Mutations in a nanobody designed against a BrnT family toxin

Target, a BrnT family toxin: MKIEFDEEKRQRTLADRGLDFADATLVFDGPKFTVLDDREDYGEERFLTLGYLGDRLVAIIWTPRGAARRVISMRKCIDRERRKFRRFVGRSG

Starting nanobody, numbered sequentially along the chain: QVQLVESGGGLVQPGGSLRLSCAASGFTISKSAMTWVRQAPGKGPEWIAVIFRSGFTERTDSTKGRFTISRDNAKNTLYLQMTSLKPEDTALYYCAKQTKYSPDDLYRGPGTQVTVSS

A model of the two together, with the target as the first chain:
């Protein structure tokens, strides 16, 4: 799976949150839950994926770019998202 | 109004296949994110797969690639193709329309029972 992102935003997110967009494949290839991000009309489909990066449950906003996934943002899950993930996602292995 | 009706469940032997259908009315499925969820007896719901407006799909790791979501936009119908069925796949399977960003706001059908047993 190919990942795209804005390098400057990657560096800011890594510095501010300790989360690296380059690690998104680890989240996408593991236990996950994906929904449509329809909070606004973005002019394109945007998706929210909840999944693990190490022991941390993270939320990734992304959009398809052909065979690649363009990561727009990555953050720690809020409590509501964490509860939903635990409710709906079977554990890997 | 919005209505989802699942069908195609039943009793099947391990290793078998089933195709579940979800007939939708009151909205156009190709303009919504549509999902399958299952609930085994005594357990919470489990997300299985989603198909988005663009046709992009994603599925849970737990079924190890044995289940495939699809749709027929002309018939306004969602499908779940299940193969290599196992006893642990026994559950009520229902389709849902994602109405908001949060999975809490799924509009679901009543479901169709799948039972995998010898």
């Amino acid at each position: 799976m190919k990942i795209e992102f804005d390098e400057e935003k990657r560096q800011r997110t890594l510095a501010d949150r300790g989360l690296d967009f380059a690690d998104a494949t680890l989240v996408f290839d593991g236990p996950k839950f994906t929904v449509l991000d329809d909070r606004e009309d973005y002019g394109e489909e945007r998706f929210l994926t909840l999944g693990y990066l190490g022991d941390r449950l993270v939320a990734i906003i992304w959009t398809p770019r052909g065979a690649a996934r363009r990561v727009i943002s990555m953050r720690k899950c809020i409590d509501r998202e964490r509860r939903k993930f635990r409710r709906f996602v079977g554990r890997s292995g | 109004q919005v209505q989802l009706v699942e069908s195609g469940g039943g009793l099947v032997q391990p290793g078998g296949s089933l195709r579940l259908s979800c007939a939708a009315s009151g909205f156009t499925i190709s303009k919504s994110a549509m999902t399958w969820v299952r609930q085994a007896p005594g357990k919470g719901p489990e997300w299985i797969a989603v198909i988005f407006r663009s046709g992009f799909t994603e599925r849970t790791d737990s079924t190890k690639g044995r289940f495939t979501i699809s749709r027929d936009n002309a018939k306004n119908t969602l499908y779940l193709q299940m193969t290599s069925l196992k006893p642990e796949d026994t559950a009520l399977y229902y389709c849902a329309k994602q109405t908001k960003y949060s999975p809490d706001d799924l509009y679901r059908g009543p479901g169709t029972q799948v039972t995998v047993s010898s």

All structures and effects described here were predicted by a structural model and have not been verified by experiment.

The first candidate carried R53H in CDR2, where the arginine had formed a salt bridge and a backbone hydrogen bond with target Glu45. It ranked better than the starting design and became the reference, the design on which further mutations were made. His53 only grazed Glu45, while in CDR3, Gln98 moved its hydrogen bond from the backbone of target Leu36 to that of Thr34, and Pro103 reached target Phe88. This rearrangement may have outweighed the lost salt bridge.

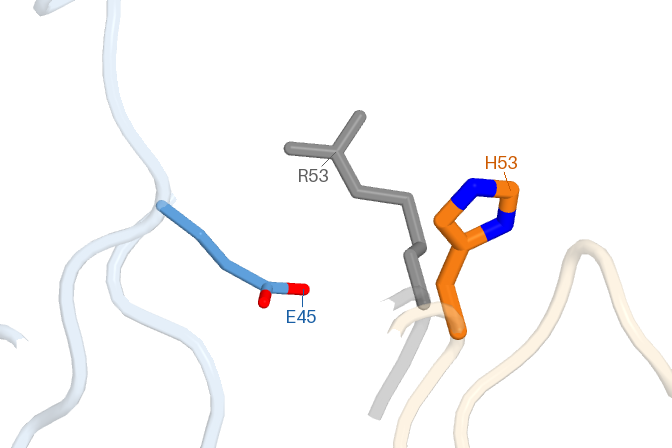
R53H beside target Glu45, with the old side chain in gray, the new one in orange and the target in blue. Here and below, any dashes link polar atoms that lie close in one sampled model; the text follows the consensus of the predictions, so the two can differ.

F52R/F56I/Y101D replaced three aromatic residues. In CDR2, Phe52 had covered target Thr34, Val35, Leu36 and Phe47, and Phe56 had rested on target Phe47 and Trp62; in CDR3, Tyr101 had touched target Glu81 and Lys84. The candidate ranked far worse and could not be placed reliably. Loss of packing on the largely hydrophobic target strands was a plausible cause.

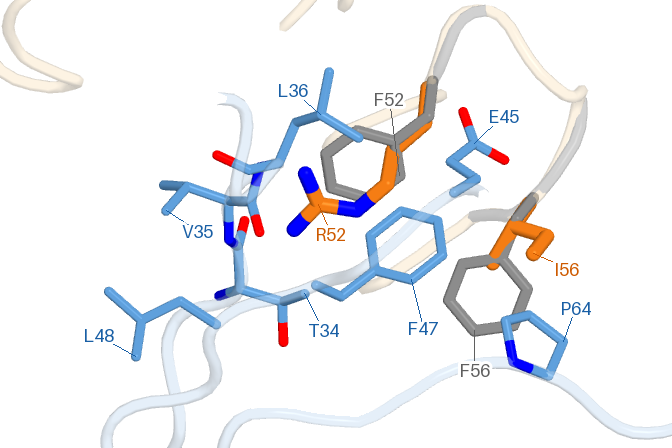
F52R and F56I, overlaid on the reference pose, near target Thr34, Val35, Leu36 and Phe47.

K100A removed a CDR3 lysine that lay near the similarly charged target Arg39. Predicted binding was weaker. Ala100 made only marginal contact with target Leu36 and Asp38, and the contacts did not explain why relieving a likely repulsion was unfavorable.

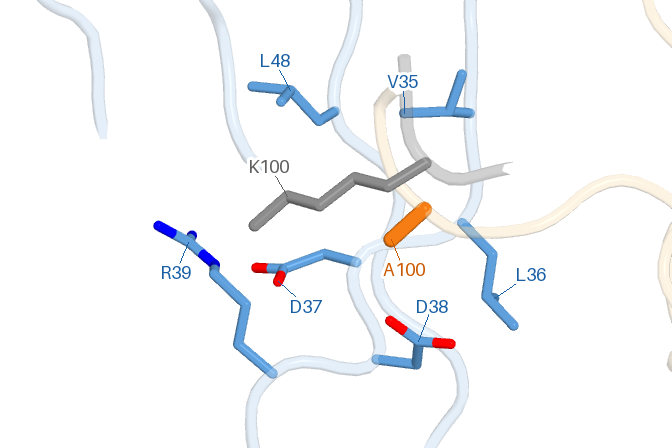
K100A with target Leu36, Asp38 and Arg39.

Next came V50L/E58N/S102D. In CDR2, Val50 had grazed target Thr34, while Glu58 had packed against target Lys32 and Thr34, hydrogen-bonded to the latter and paired with target Arg69. Ser102 in CDR3 had touched target Phe88. The combination was predicted to be severely damaging and gave no dependable pose. Loss of the Arg69 salt bridge may have contributed.

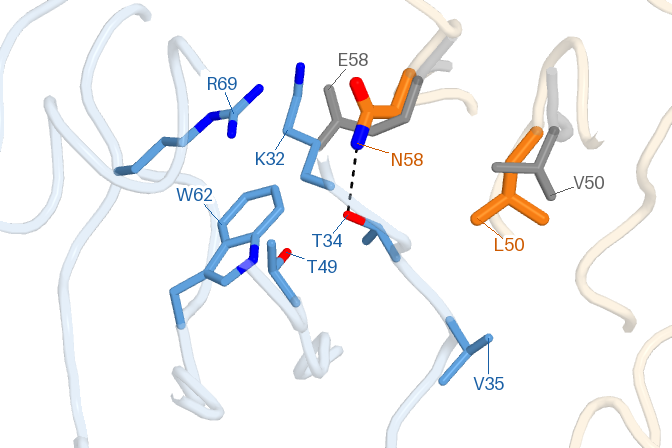
E58N and V50L with target Lys32, Thr34 and Arg69.

E58D/K100A shortened the acid facing target Lys32, Thr34 and Arg69 and again removed the lysine near target Arg39. The ranking was essentially unchanged, and the reference was kept. Asp58 retained the Thr34 hydrogen bond and formed salt bridges with both Lys32 and Arg69, while Ala100 brushed target Asp38. Since K100A alone had ranked worse, E58D probably offset its cost.

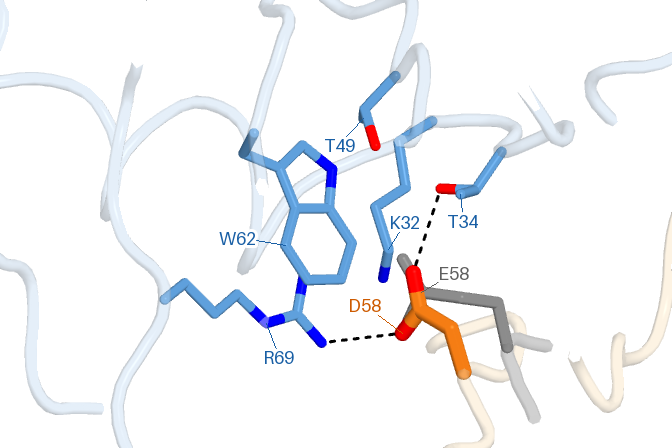
E58D with target Lys32, Thr34 and Arg69.

F56L/E58W changed the ring lying on target Phe47 and Trp62 and the acid paired with target Arg69. This candidate ranked far worse, and its position on the target was uncertain. A bulky, neutral tryptophan probably suited the basic patch poorly, and leucine may have covered the aromatic surface less well.

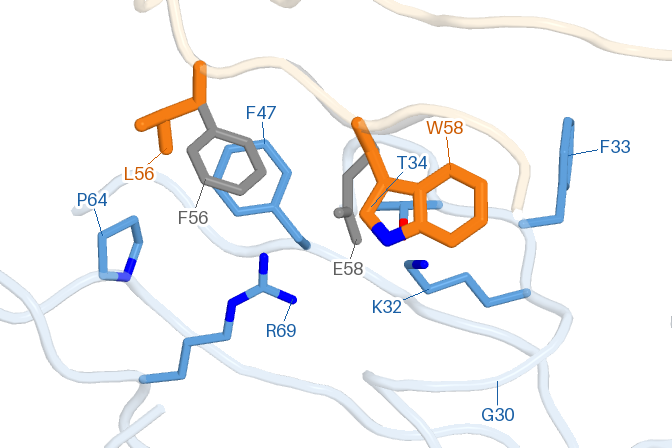
E58W and F56L, overlaid on the reference pose, near target Lys32, Phe47 and Arg69.

S102D was then tested alone, at the serine that touched target Phe88. It was predicted to be damaging. Asp102 lost that contact and scarcely reached target Lys84, and binder Gln98 lost its hydrogen bond to target Thr34. The added charge apparently found no salt bridge to compensate.

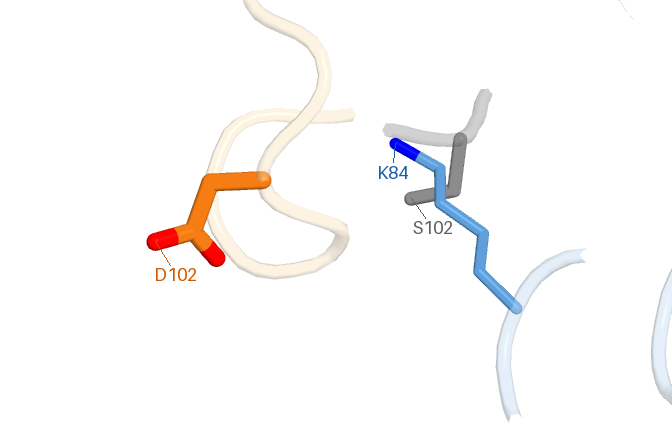
S102D near target Lys84, with the reference binder overlaid on the new pose.

Q98F/K100A/L106E altered three CDR3 residues. Gln98 had bonded to the backbone of target Thr34, Lys100 had sat near target Arg39, and Leu106 had made no persistent contact. Predicted binding was stronger, and all three mutations entered the reference. Phe98 nestled against target Phe33, Val35 and Phe88, while Ala100 formed a backbone-to-backbone hydrogen bond with target Leu36 and touched target Leu48. Framework Trp47 gained a bond to the Thr34 backbone, and Glu106 found no steady partner. Filling the hydrophobic patch plausibly helped, although Q98F was never tested alone.

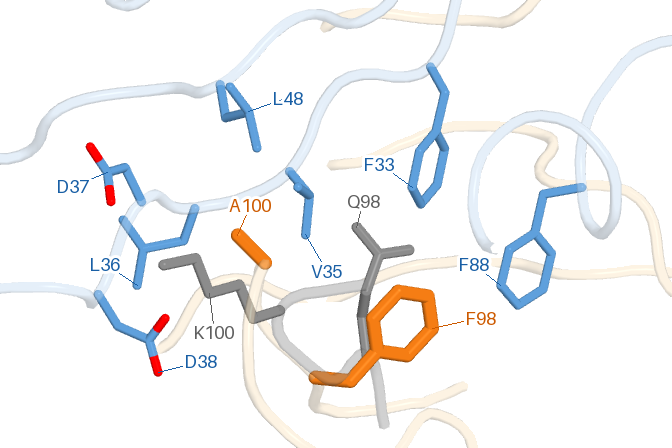
K100A and Q98F with target Phe33, Val35, Leu36, Leu48 and Phe88.

F56L/F98Y/D104Y followed. Binder Phe56 had contacted target Phe47, Trp62 and Pro64, Phe98 had occupied the hydrophobic patch, and Asp104 in CDR3 had paired with target Lys84 and Arg87 while touching target Phe88. The candidate ranked far worse, with no trustworthy pose. Lost salt bridges, reduced packing or a buried hydroxyl could each have contributed.

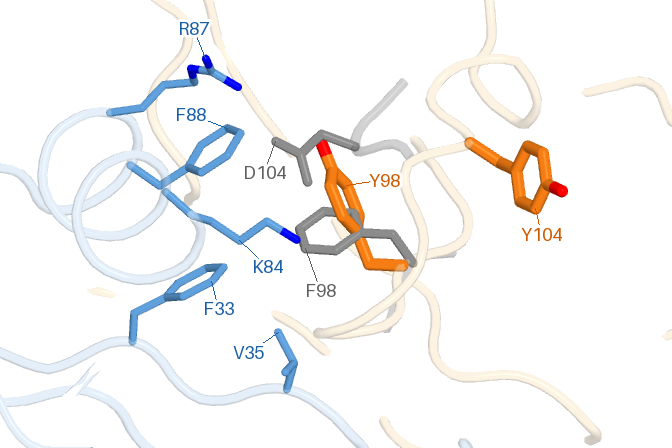
F98Y and D104Y with target Phe33, Val35, Lys84, Arg87 and Phe88.

F52A/T99I replaced the ring spanning target Thr34 to Leu36 and Phe47, along with a CDR3 threonine that had touched target Leu36 and hydrogen-bonded to target Asp38. The pair ranked worse. Ala52 kept only the Phe47 contact, and Ile99 instead made a backbone hydrogen bond to target Lys84. Poorer coverage of the strand and loss of the threonine hydroxyl were both likely costs.

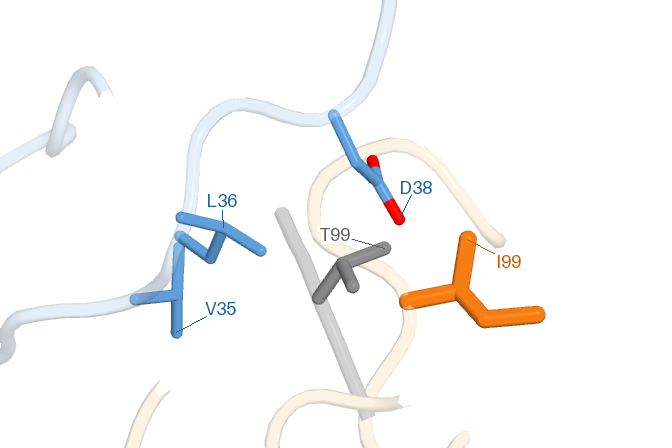
T99I with target Val35, Leu36 and Asp38.

F52N/T99R put polar side chains at the same two positions, whose original residues shared a contact with target Leu36. Predicted binding weakened. Asn52 hydrogen-bonded to target Glu45 and touched target Phe47, and Arg99 lay against target Asp38 with a backbone bond to target Lys84. Further hydrogen bonds appeared nearby, but they apparently could not replace the lost nonpolar packing.

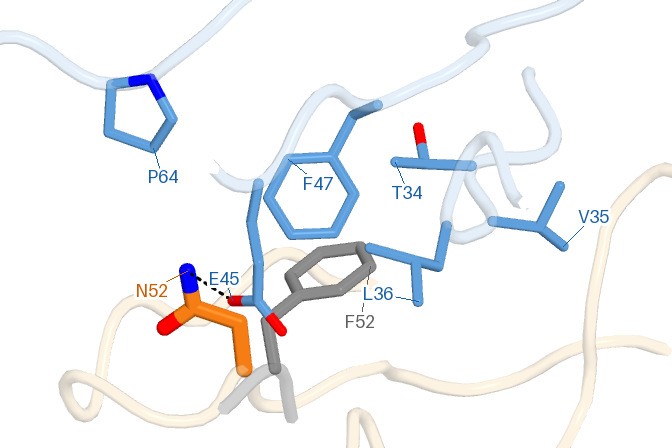
F52N with target Thr34, Val35, Leu36, Glu45 and Phe47.

D104I exchanged the aspartate that paired with Lys84 and Arg87 on the target helix for a hydrophobic residue. The mutation was predicted to be damaging. Ile104 made no lasting contact, and binder Tyr101 lost its contacts with target Arg80 and Glu81. This single change suggested that the negative charge helped hold CDR3 against the helix.

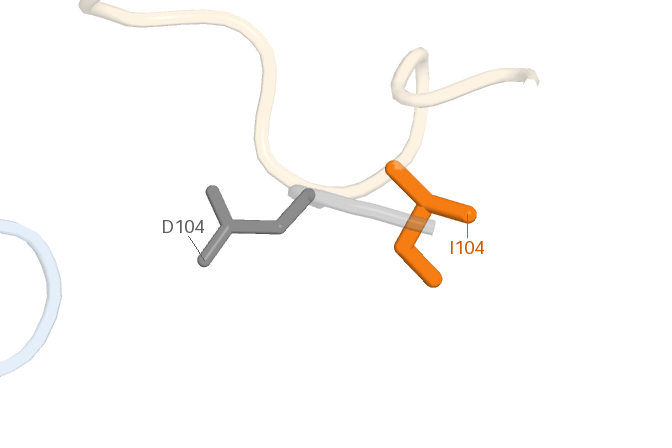
D104I, with the reference binder overlaid on the new pose and no target residue close enough to draw.

A33L/F52W/F98L enlarged a CDR1 alanine that touched target Leu36, enlarged the ring over the target strands, and replaced the phenylalanine facing target Phe33, Val35 and Phe88. Predicted binding was far weaker, and no reliable complex emerged. Crowding around Leu36 or poorer filling of the hydrophobic patch might have been responsible.

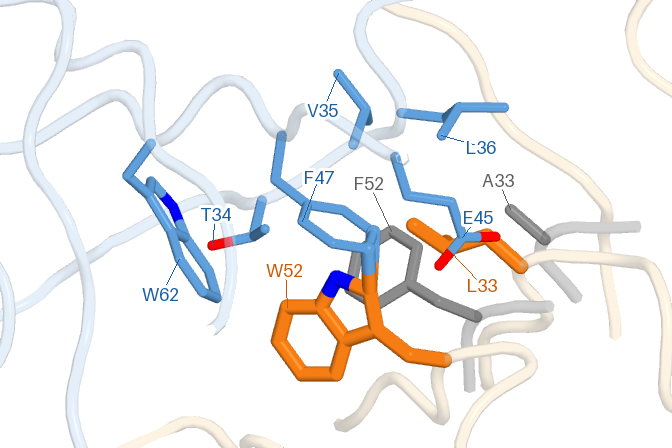
F52W and A33L with target Thr34, Val35, Leu36 and Phe47.

E58D/Y101S shortened the acid paired with target Arg69 and replaced a tyrosine that now touched target Asp38, Arg39 and Arg80 and hydrogen-bonded to target Glu81. The pair was predicted to be advantageous and was carried into the reference. Asp58 again added a salt bridge with target Lys32, while Ser101 kept a backbone bond to Asp38 and added one from its hydroxyl. Either could have helped, and the earlier E58D/K100A result supported a role for the aspartate.

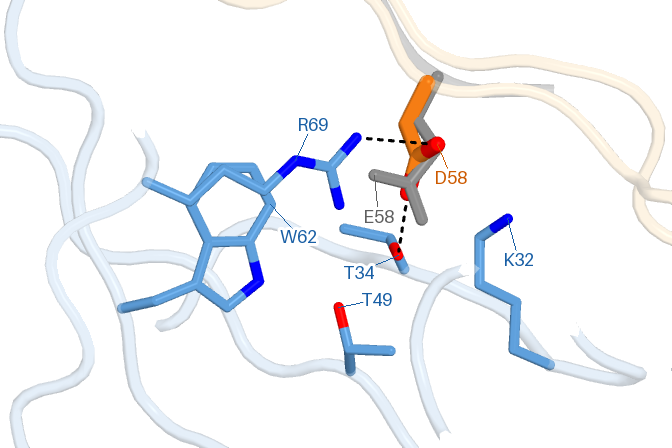
E58D among target Lys32, Thr34, Trp62 and Arg69.

F52I/D58L/T99P changed the ring on the target strands, the acid between target Lys32 and Arg69, and the threonine bonded to target Asp38. It ranked far worse and could not be positioned with confidence. Leucine cannot form salt bridges and proline may have distorted CDR3, but the three effects could not be separated.

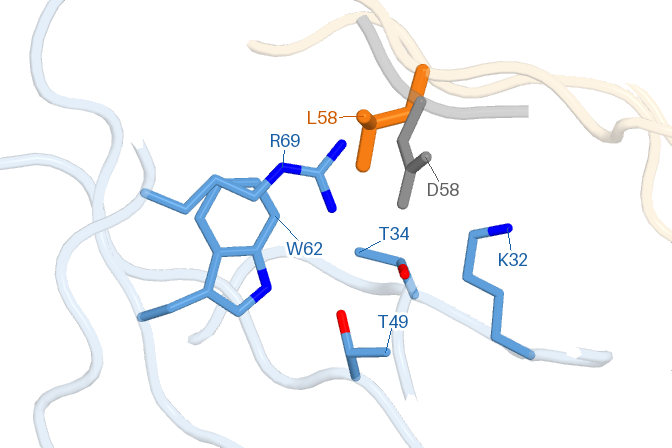
D58L with target Lys32, Thr34 and Arg69.

D58E/S102N restored glutamate in place of the aspartate bridging target Lys32 and Arg69, and replaced a serine that now only brushed target Lys84. The candidate ranked worse. Glu58 kept the salt bridge with Arg69 alone, Asn102 had no stable contact, and binder Asp104 lost its pairing with Lys84. Weaker charge pairing at both sites was the likely reason.

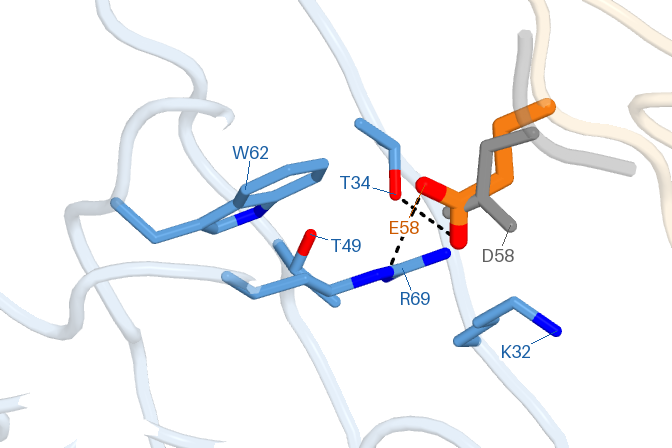
D58E with target Lys32, Thr34 and Arg69.

The best design overall carried R53H/E58D/Q98F/K100A/Y101S/L106E. It ranked far better than the starting nanobody, and its interface was predicted with confidence.

Final sequence: QVQLVESGGGLVQPGGSLRLSCAASGFTISKSAMTWVRQAPGKGPEWIAVIFHSGFTDRTDSTKGRFTISRDNAKNTLYLQMTSLKPEDTALYYCAKFTASSPDDEYRGPGTQVTVSS

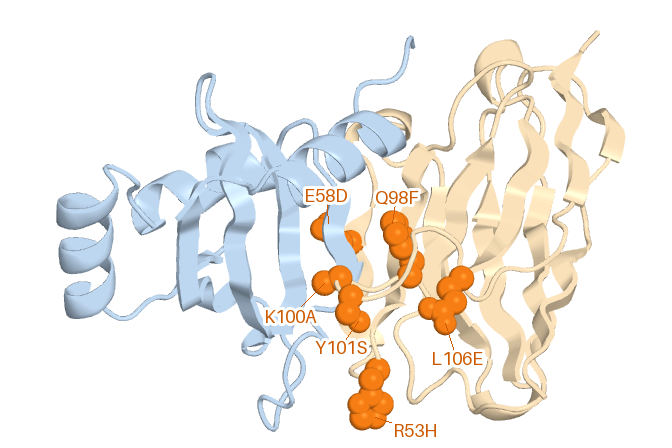
The final complex, with the target in pale blue, the binder in pale orange and the side chains that differ from the start as orange spheres.

Overall, the predictions favored aromatic packing on this target, flanked by acidic residues. Binder Phe52 and Phe56 covered the target strands around Leu36, Phe47 and Trp62, while binder Phe98 lay against target Phe33, Val35 and Phe88. Framework Val37, Pro45 and Trp47 also engaged target Phe88 but were never varied. Aspartate was preferred at binder position 58, facing target Lys32 and Arg69, and at position 104, facing target Lys84 and Arg87. The small binder residues Thr99, Ala100 and Ser101 supplied hydrogen bonds to target Leu36 and Asp38, although Ala100 was favored only in combination, and histidine ranked above arginine at binder position 53. The predictions argued against removing either aspartate or placing one at position 102, and every combination that replaced binder Phe52, Phe56, Phe98 or Thr99 ranked worse.